Designing a nanobody against a DUF4412 protein

The surface this nanobody covers is mostly beta strands, where aromatic and aliphatic side chains lie among polar and charged ones, bordered by loops and a little helix. It belongs to a DUF4412 domain-containing protein from a Bacteroidota bacterium. Nothing here is measured: both structures and binding effects are computational predictions.

Target sequence: MQRWWAFVLWSSLTLGSSRAYAQGEVFKAPTRPFEGFIFYKVRFRGPAAESLKENNPPTEMQLYIRGNRFLINEAGGNFPISRLYDPDSDWMYVLDPLYKRAFKYEKYRKKARNYPATYTGDSLQILGLWCYEFVVKKPDEEITYYVNPKYRVDLSLFAGKKRAQAFFLNEGLYGAIPLKMIRKRKDLTIEVVAYIVKAIRLDPRTLKIPKDYEILGYDYRR

Starting nanobody: QVQLQESGGGLVQAGSSLRLACAATGSISSFTLVGWYRQAPGKQRGMVAIIDNFEMPIYADSVKGRFTISRDNAKNTVYLQMNSLKPEDTATYYCHAITKVDTGYDYSNEEYWGQGTQVTVSS

Structure prediction before any mutation:
């Protein structure tokens, strides 16, 4: 059924408290919140990658966002997965279009720890956009983010939203939406790189649970 | 290689309907994103409707409620049903696709454009 696989990729990306160290010149310019979509390719490298690929993990990720409403799709694996955040209910939902159901999704996890994001001084271009390199070091992994400061969510729209969880909800990066992420573990490197970024007005109905869907509870802890 | 072939354009009167089709042929495994753009004389090419591999459609504001995009994955074909056509819908309509192509070692996402089909809506 639905696996926590997508949340494993993103659940360690909590809102950081590294504001003092990551506030440099990168975020000086004001900007409007991003609305539109970003499609990413997911690649796996390292000694464990061959074994992981035999389980057909997702190789594509798609973000659609408008304000504090977002949809994250994962494709290319055994099962397509759609996760929608509804700010009106403050629930994450896993969508099942085949049976027209939406499952309330509550990830049960231990208390999250905040790890600072540190600007390295390096940059590169992704899709013609200058992106600045930030690193988050954790005991068992290192995460490198490449962000363009003009591509951000408005974090204030998520104030008081306890169930919104996504890789771009990061106070240490002022809500910047990474265009590239490298998650390096002992035997596995996961690389996520944007290949489409489209600023486009989204119909709010597109980012809502369709009216003919049944909304159900879900307990994934078992 | 992948080729996109549009069909269904033509000359119609305002208020009429047309149905465009875009069929993909060649070494295609799937559409990641596919849809229609249009370009009127003297204007830049703009998005009309696109649909992703999760069948979520996005429409330009000017066509919402009048146009419907759909896809037939078995035929690698995307359709645009255009109802209540207006003279301002006159344009060349281009099929556009981001396709997933197996490279033997990995997958690539390749961009393709059709040659375009003319839609002319007279008053």
């Amino acid at each position: 059924m639905q696996r926590w696989w997508a949340f494993v990729l993103w659940s360690s990306l909590t809102l950081g408290s590294s504001r003092a160290y990551a506030q440099g010149e990168v975020f000086k310019a004001p900007t409007r919140p991003f609305e539109g979509f970003i499609f990413y390719k997911v690649r796996f490298r390292g000694p464990a990658a061959e074994s992981l690929k035999e389980n057909n993990p997702p190789t594509e990720m798609q973000l659609y966002i408008r304000g504090n409403r977002f949809l994250i799709n994962e494709a290319g694996g055994n099962f397509p997965i759609s996760r929608l955040y509804d700010p009106d209910s403050d629930w994450m939902y896993v969508l099942d279009p085949l049976y027209k159901r939406a499952f309330k999704y509550e990830k049960y996890r231990k208390k999250a720890r905040n790890y600072p994001a540190t600007y390295t001084g390096d940059s590169l271009q992704i899709l013609g956009l200058w992106c600045y390199e930030f690193v988050v070091k954790k005991p068992d992994e290192e995460i490198t983010y490449y962000v363009n400061p003009k591509y951000r969510v408005d974090l204030s729209l998520f104030a008081g939203k306890k169930r919104a969880q996504a890789f771009f909800l990061n106070e240490g990066l002022y809500g910047a939406i990474p265009l590239k992420m490298i998650r390096k573990r002992k035997d596995l490197t996961i690389e996520v790189v944007a290949y489409i970024v489209k600023a486009i007005r989204l119909d709010p109905r597109t980012l809502k649970i369709p009216k003919d869907y049944e909304i159900l509870g879900y307990d994934y802890r078992r | 290689q992948v080729q996109l072939q549009e069909s269904g354009g033509g000359l119609v009167q305002a208020g009429s309907s047309l149905r465009l089709a875009c069929a993909a042929t060649g070494s295609i495994s799937s559409f990641t994103l596919v849809g229609w753009y249009r370009q009127a004389p003297g204007k830049q090419r703009g998005m009309v409707a696109i649909i992703d591999n999760f069948e979520m459609p996005i429409y330009a504001d000017s066509v919402k409620g009048r146009f419907t995009i759909s896809r037939d994955n078995a035929k690698n074909t995307v359709y645009l049903q255009m109802n209540s056509l207006k003279p301002e819908d006159t344009a060349t309509y281009y099929c556009h696709a981001i396709t997933k192509v197996d490279t033997g070692y990995d997958y690539s996402n390749e961009e393709y454009w059709g040659q375009g089909t003319q839609v002319t809506v007279s008053s």

Residues are numbered sequentially along each chain, not by an antibody scheme. Every mutation is in the binder, and each mutant is built from and compared with the incumbent, the best design so far.

True or false: I28->T with T32->L, both in CDR1, strengthens binding. False; predicted binding gets weaker. Binder I28 has no steady partner, while T32 rests against target F39. Leucine may be too bulky there, but the mutant cannot be placed reliably on the target, so the cause is uncertain.

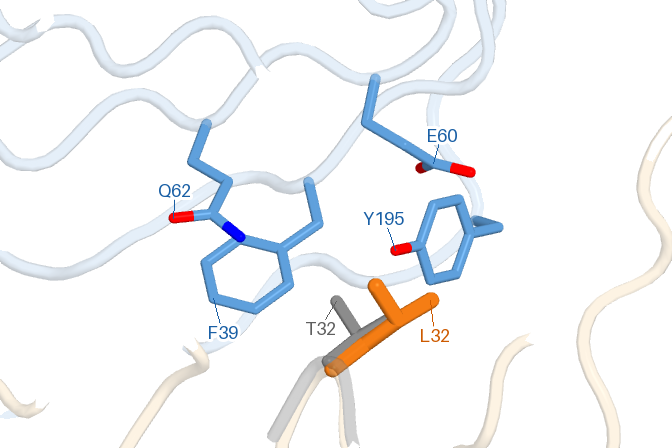
T32->L near target F39, E60, Q62 and Y195, with the old side chain gray, the new one orange and target residues blue. The close-ups each come from a single predicted structure, whose polar contacts are dashed; the description keeps to bonds found in a majority of the models.

What happens if we go with T32->W, D52->T and I58->M? Predicted binding gets much weaker. Besides the contact with target F39, this involves two in CDR2: binder D52 hydrogen-bonds to target Y64, and binder I58 nestles against target F37, Y64 and L202. No dependable structure emerges to show which mutation does the harm.

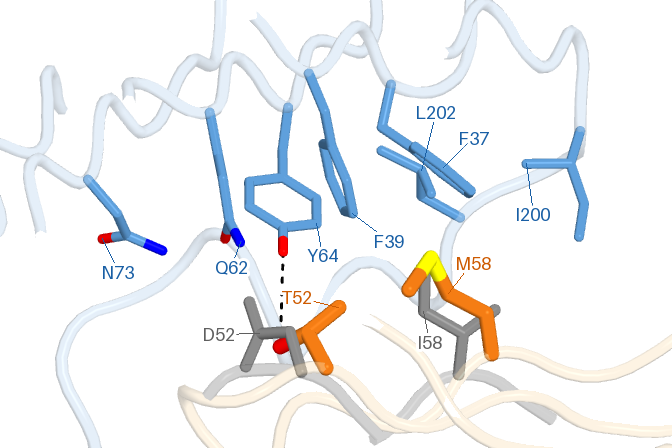
I58->M and D52->T near target F37, F39, Y64 and L202.

Suppose someone swaps in I58->T and I98->M. Is that an upgrade? No, a large predicted downgrade. Both isoleucines cover hydrophobic surface, with I98 in CDR3 meeting target I196. A smaller, polar threonine plausibly suits target F37 and L202 poorly, though the mutant's binding position is unresolved and methionine may share the blame.

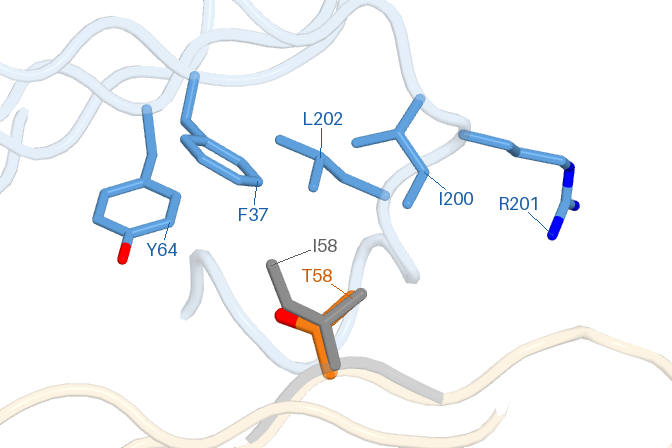
I58->T, laid onto the incumbent's pose, near target F37, Y64 and L202.

Would N53->D and F54->Y in CDR2 make the binder better? Probably not; it looks far worse in the prediction. Binder N53 hydrogen-bonds to target Q62, and binder F54 lies across target Q62, N73, E74, A75 and P80. The added charge or hydroxyl could be unwelcome, but there is no trustworthy complex to inspect. The starting design remains the incumbent.

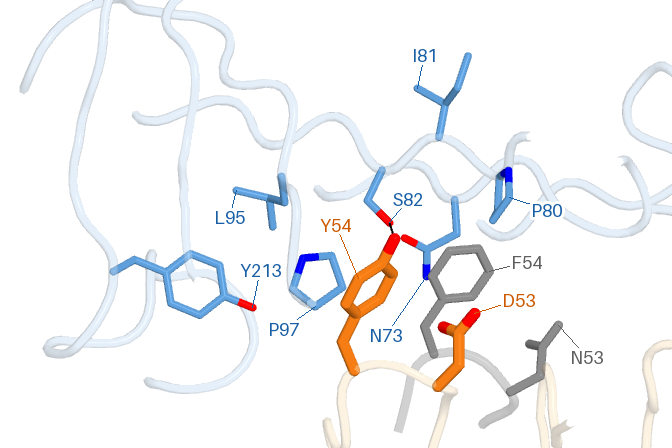
F54->Y and N53->D, shown with target N73, P80 and S82.

True or false: D52->S with Y107->P strengthens binding. True, predicted binding improves greatly. Serine keeps the hydrogen bond to target Y64 without a charge, which may be easier to bury beside aromatic rings. In CDR3, Y107's backbone hydrogen bond to target K41 gives way to proline packing against target I126 and L127, while binder S108 picks up a bond to that lysine. Either mutation could drive the gain, and both carry forward.

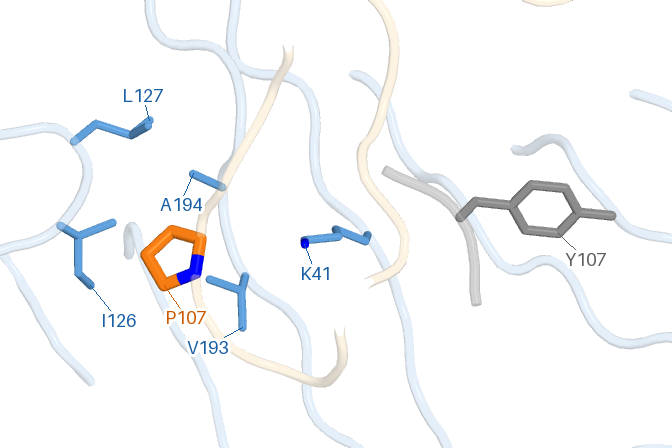
Y107->P, with the old binder laid onto the new pose, near target K41, I126 and L127.

What happens with K100->L and P107->V in CDR3? Predicted binding improves. Leucine lies against target K41 and Y195 as lysine does, but removes a positive charge beside another. Valine trades proline's partners for target K41 and V193. Target K41 also loses hydrogen bonds to binder V101 and S108 and gains a salt bridge with binder D102, so better charge matching may contribute. This mutant becomes the incumbent.

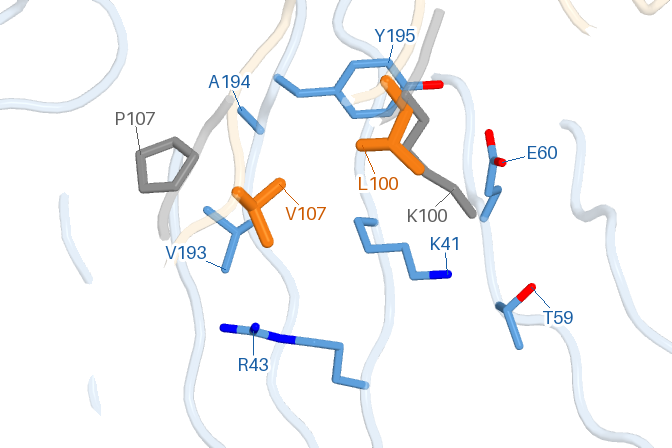
P107->V and K100->L near target K41, V193 and Y195.

Suppose we swap in S52->D and G104->N. Is that an upgrade? No, a predicted downgrade. Aspartate keeps serine's contacts with target F39 and Y64. Binder G104, however, hydrogen-bonds through its backbone to target R43 and R45, whereas asparagine only grazes R43. Glycine may allow a CDR3 shape that other residues resist, although the restored charge at binder position 52 could also cost something.

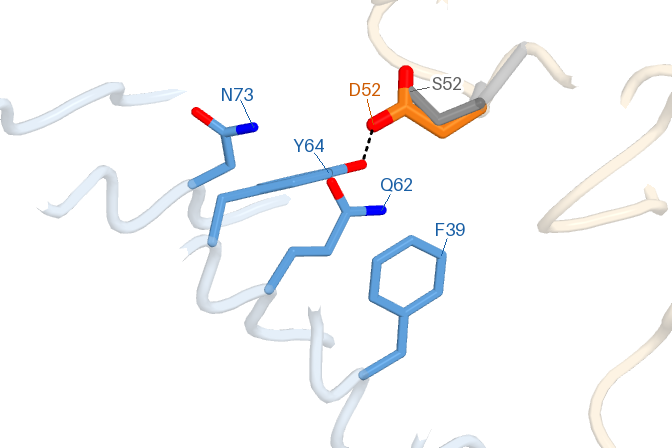
S52->D near target F39, Q62, Y64 and N73.

Would N53->T and V107->D make the binder better? Probably not; modelled binding looks far worse. Threonine may not reproduce the hydrogen bond to target Q62, and aspartate puts a charge where valine meets hydrophobic target V193. Both ideas are tentative, since the mutant finds no convincing placement.

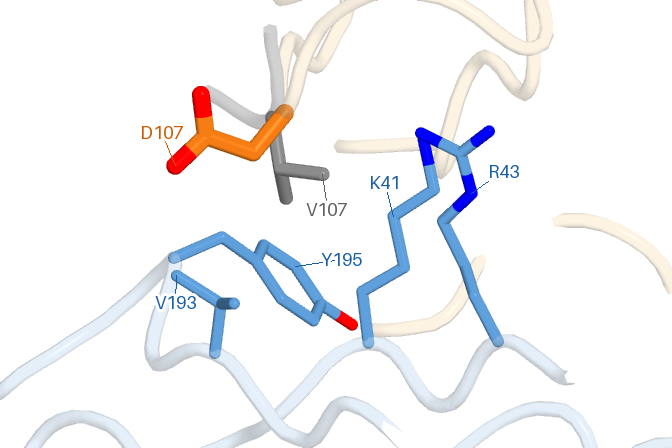
V107->D near target K41, R43, V193 and Y195.

True or false: N53->D with G104->L strengthens binding. False; predicted binding gets much weaker. Aspartate still hydrogen-bonds to target Q62, but sits close to target E60, where like charges probably repel. Leucine gives up glycine's backbone bonds to target R43 and R45. Binder T103 and D106 form new ones to target R43, apparently without making up the loss.

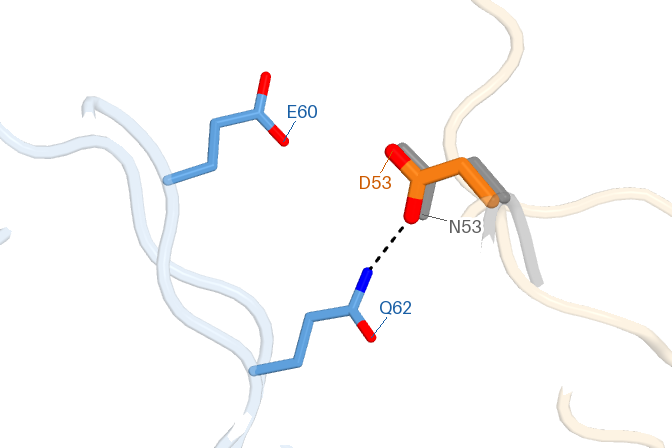
N53->D near target E60 and Q62.

What happens if we go with N53->L and S108->R? Predicted binding falls sharply. Leucine's side chain cannot hydrogen-bond to target Q62 and merely brushes target E60, while neighboring binder F54 loses contact with target P80. Binder position 108 hardly reaches target Y195 before or after, making position 53 the likelier cause.

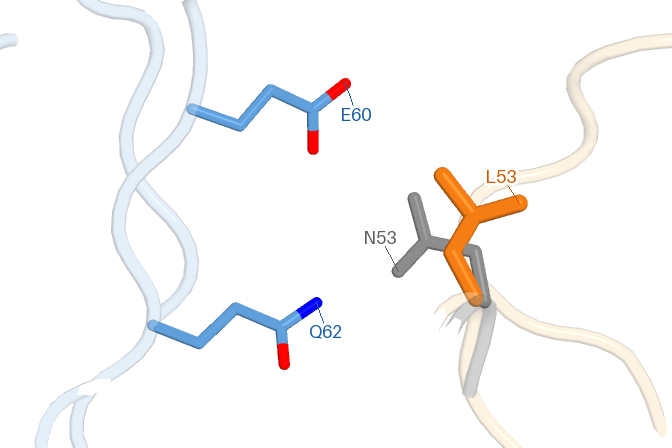
N53->L near target E60 and Q62.

Suppose someone swaps in S52->G and V107->L. Is that an upgrade? No, a steep predicted downgrade. Glycine forfeits serine's contact with target F39 and hydrogen bond to target Y64. Leucine keeps valine's partners and adds target R43, yet the salt bridge from binder D102 to target K41 disappears, as does binder T32's packing on target F39 and I196. A local gain can accompany losses elsewhere.

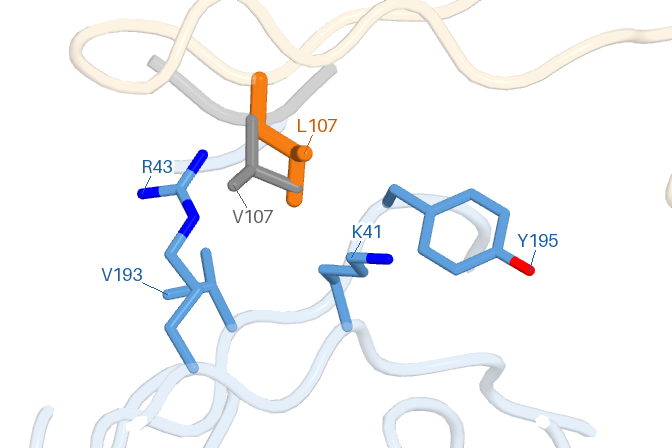
V107->L near target K41, R43, V193 and Y195.

Would F54->G and M56->Q make the binder better? Probably not; the computed result is far worse. Glycine vacates the patch around target N73, A75 and P80. Binder M56 presses against target Y64 and L71, whereas polar glutamine only skims target Y64 and T206. Losing so much CDR2 packing is the likely explanation.

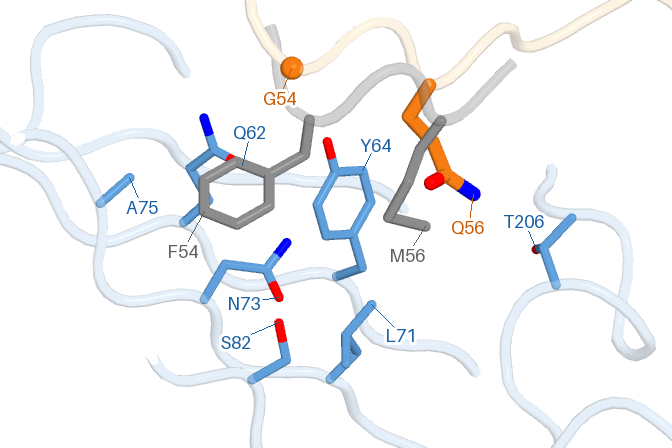
F54->G and M56->Q near target Y64, L71, N73 and A75.

True or false: F54->Y, L100->I and S108->L together strengthen binding. False; predicted binding gets much weaker. Tyrosine adds a hydroxyl to the ring lying by target P80, isoleucine moves a branch beside target K41 and Y195, and leucine enlarges a peripheral residue. Without a reliable complex, contacts cannot explain the drop. The incumbent stands.

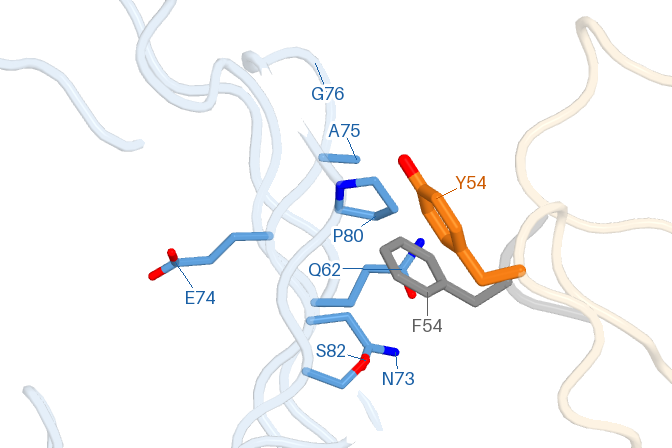
F54->Y, laid onto the incumbent's pose, near target Q62, N73, A75 and P80.

What happens with F54->M, D102->E and Y105->D? Predicted binding improves. Methionine retains the ring's contacts with target N73, A75 and P80, and glutamate preserves the salt bridges to target K41 and R43. Binder Y105 scarcely meets target R43, but aspartate makes a backbone hydrogen bond to it and a salt bridge with target R45. That pairing plausibly helps, though no mutation is tested alone, and binder S52 loses its hydrogen bond to target Y64. All three mutations are kept.

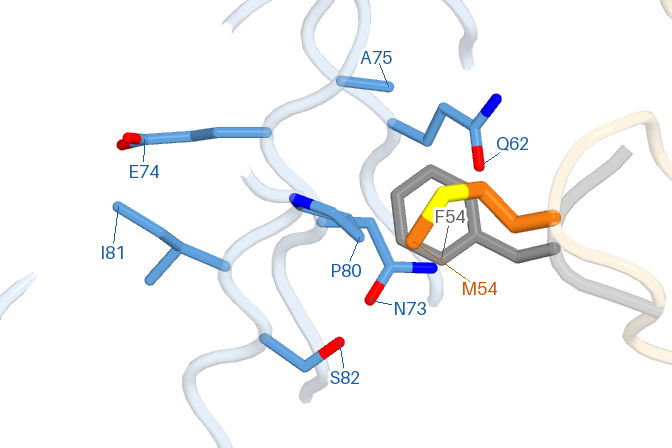
F54->M near target N73, A75 and P80.

This mutant is the best design overall, predicted to bind far better than the start, with a confidently modelled interface. It carries D52->S, F54->M, K100->L, D102->E, Y105->D and Y107->V.

Final nanobody: QVQLQESGGGLVQAGSSLRLACAATGSISSFTLVGWYRQAPGKQRGMVAIISNMEMPIYADSVKGRFTISRDNAKNTVYLQMNSLKPEDTATYYCHAITLVETGDDVSNEEYWGQGTQVTVSS

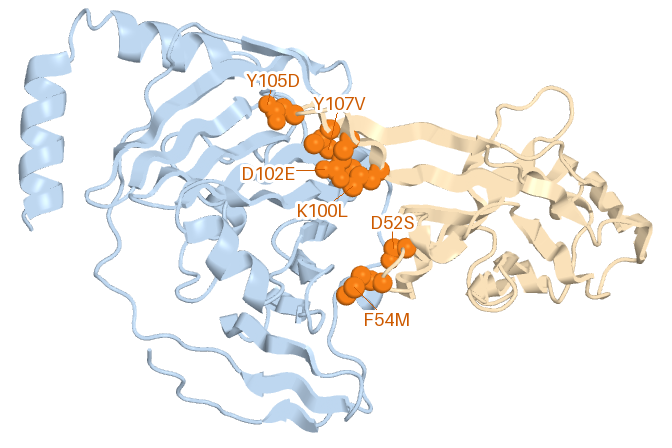
The final complex, with the target pale blue, the binder pale orange and side chains that differ from the start as orange spheres.

For this target, the predictions favor hydrophobic cover with charge matching alongside. Binder L33, I50, M56, I58 and I98 cover the patch formed by target F37, F39, Y64 and I196. In CDR2, they favor a small neutral serine at 52, asparagine at 53 facing target Q62, and methionine or phenylalanine at 54. In CDR3, they favor aliphatic residues at 100 and 107 against target K41, V193 and Y195, with glycine at 104 and acidic residues at 102 and 105 facing target K41, R43 and R45.

The predictions disfavor replacing binder N53 or G104, putting glycine at 52 or 54 or tyrosine at 54, and making 56, 58 or 107 polar. Because the mutations come in groups, each single-position preference remains an inference.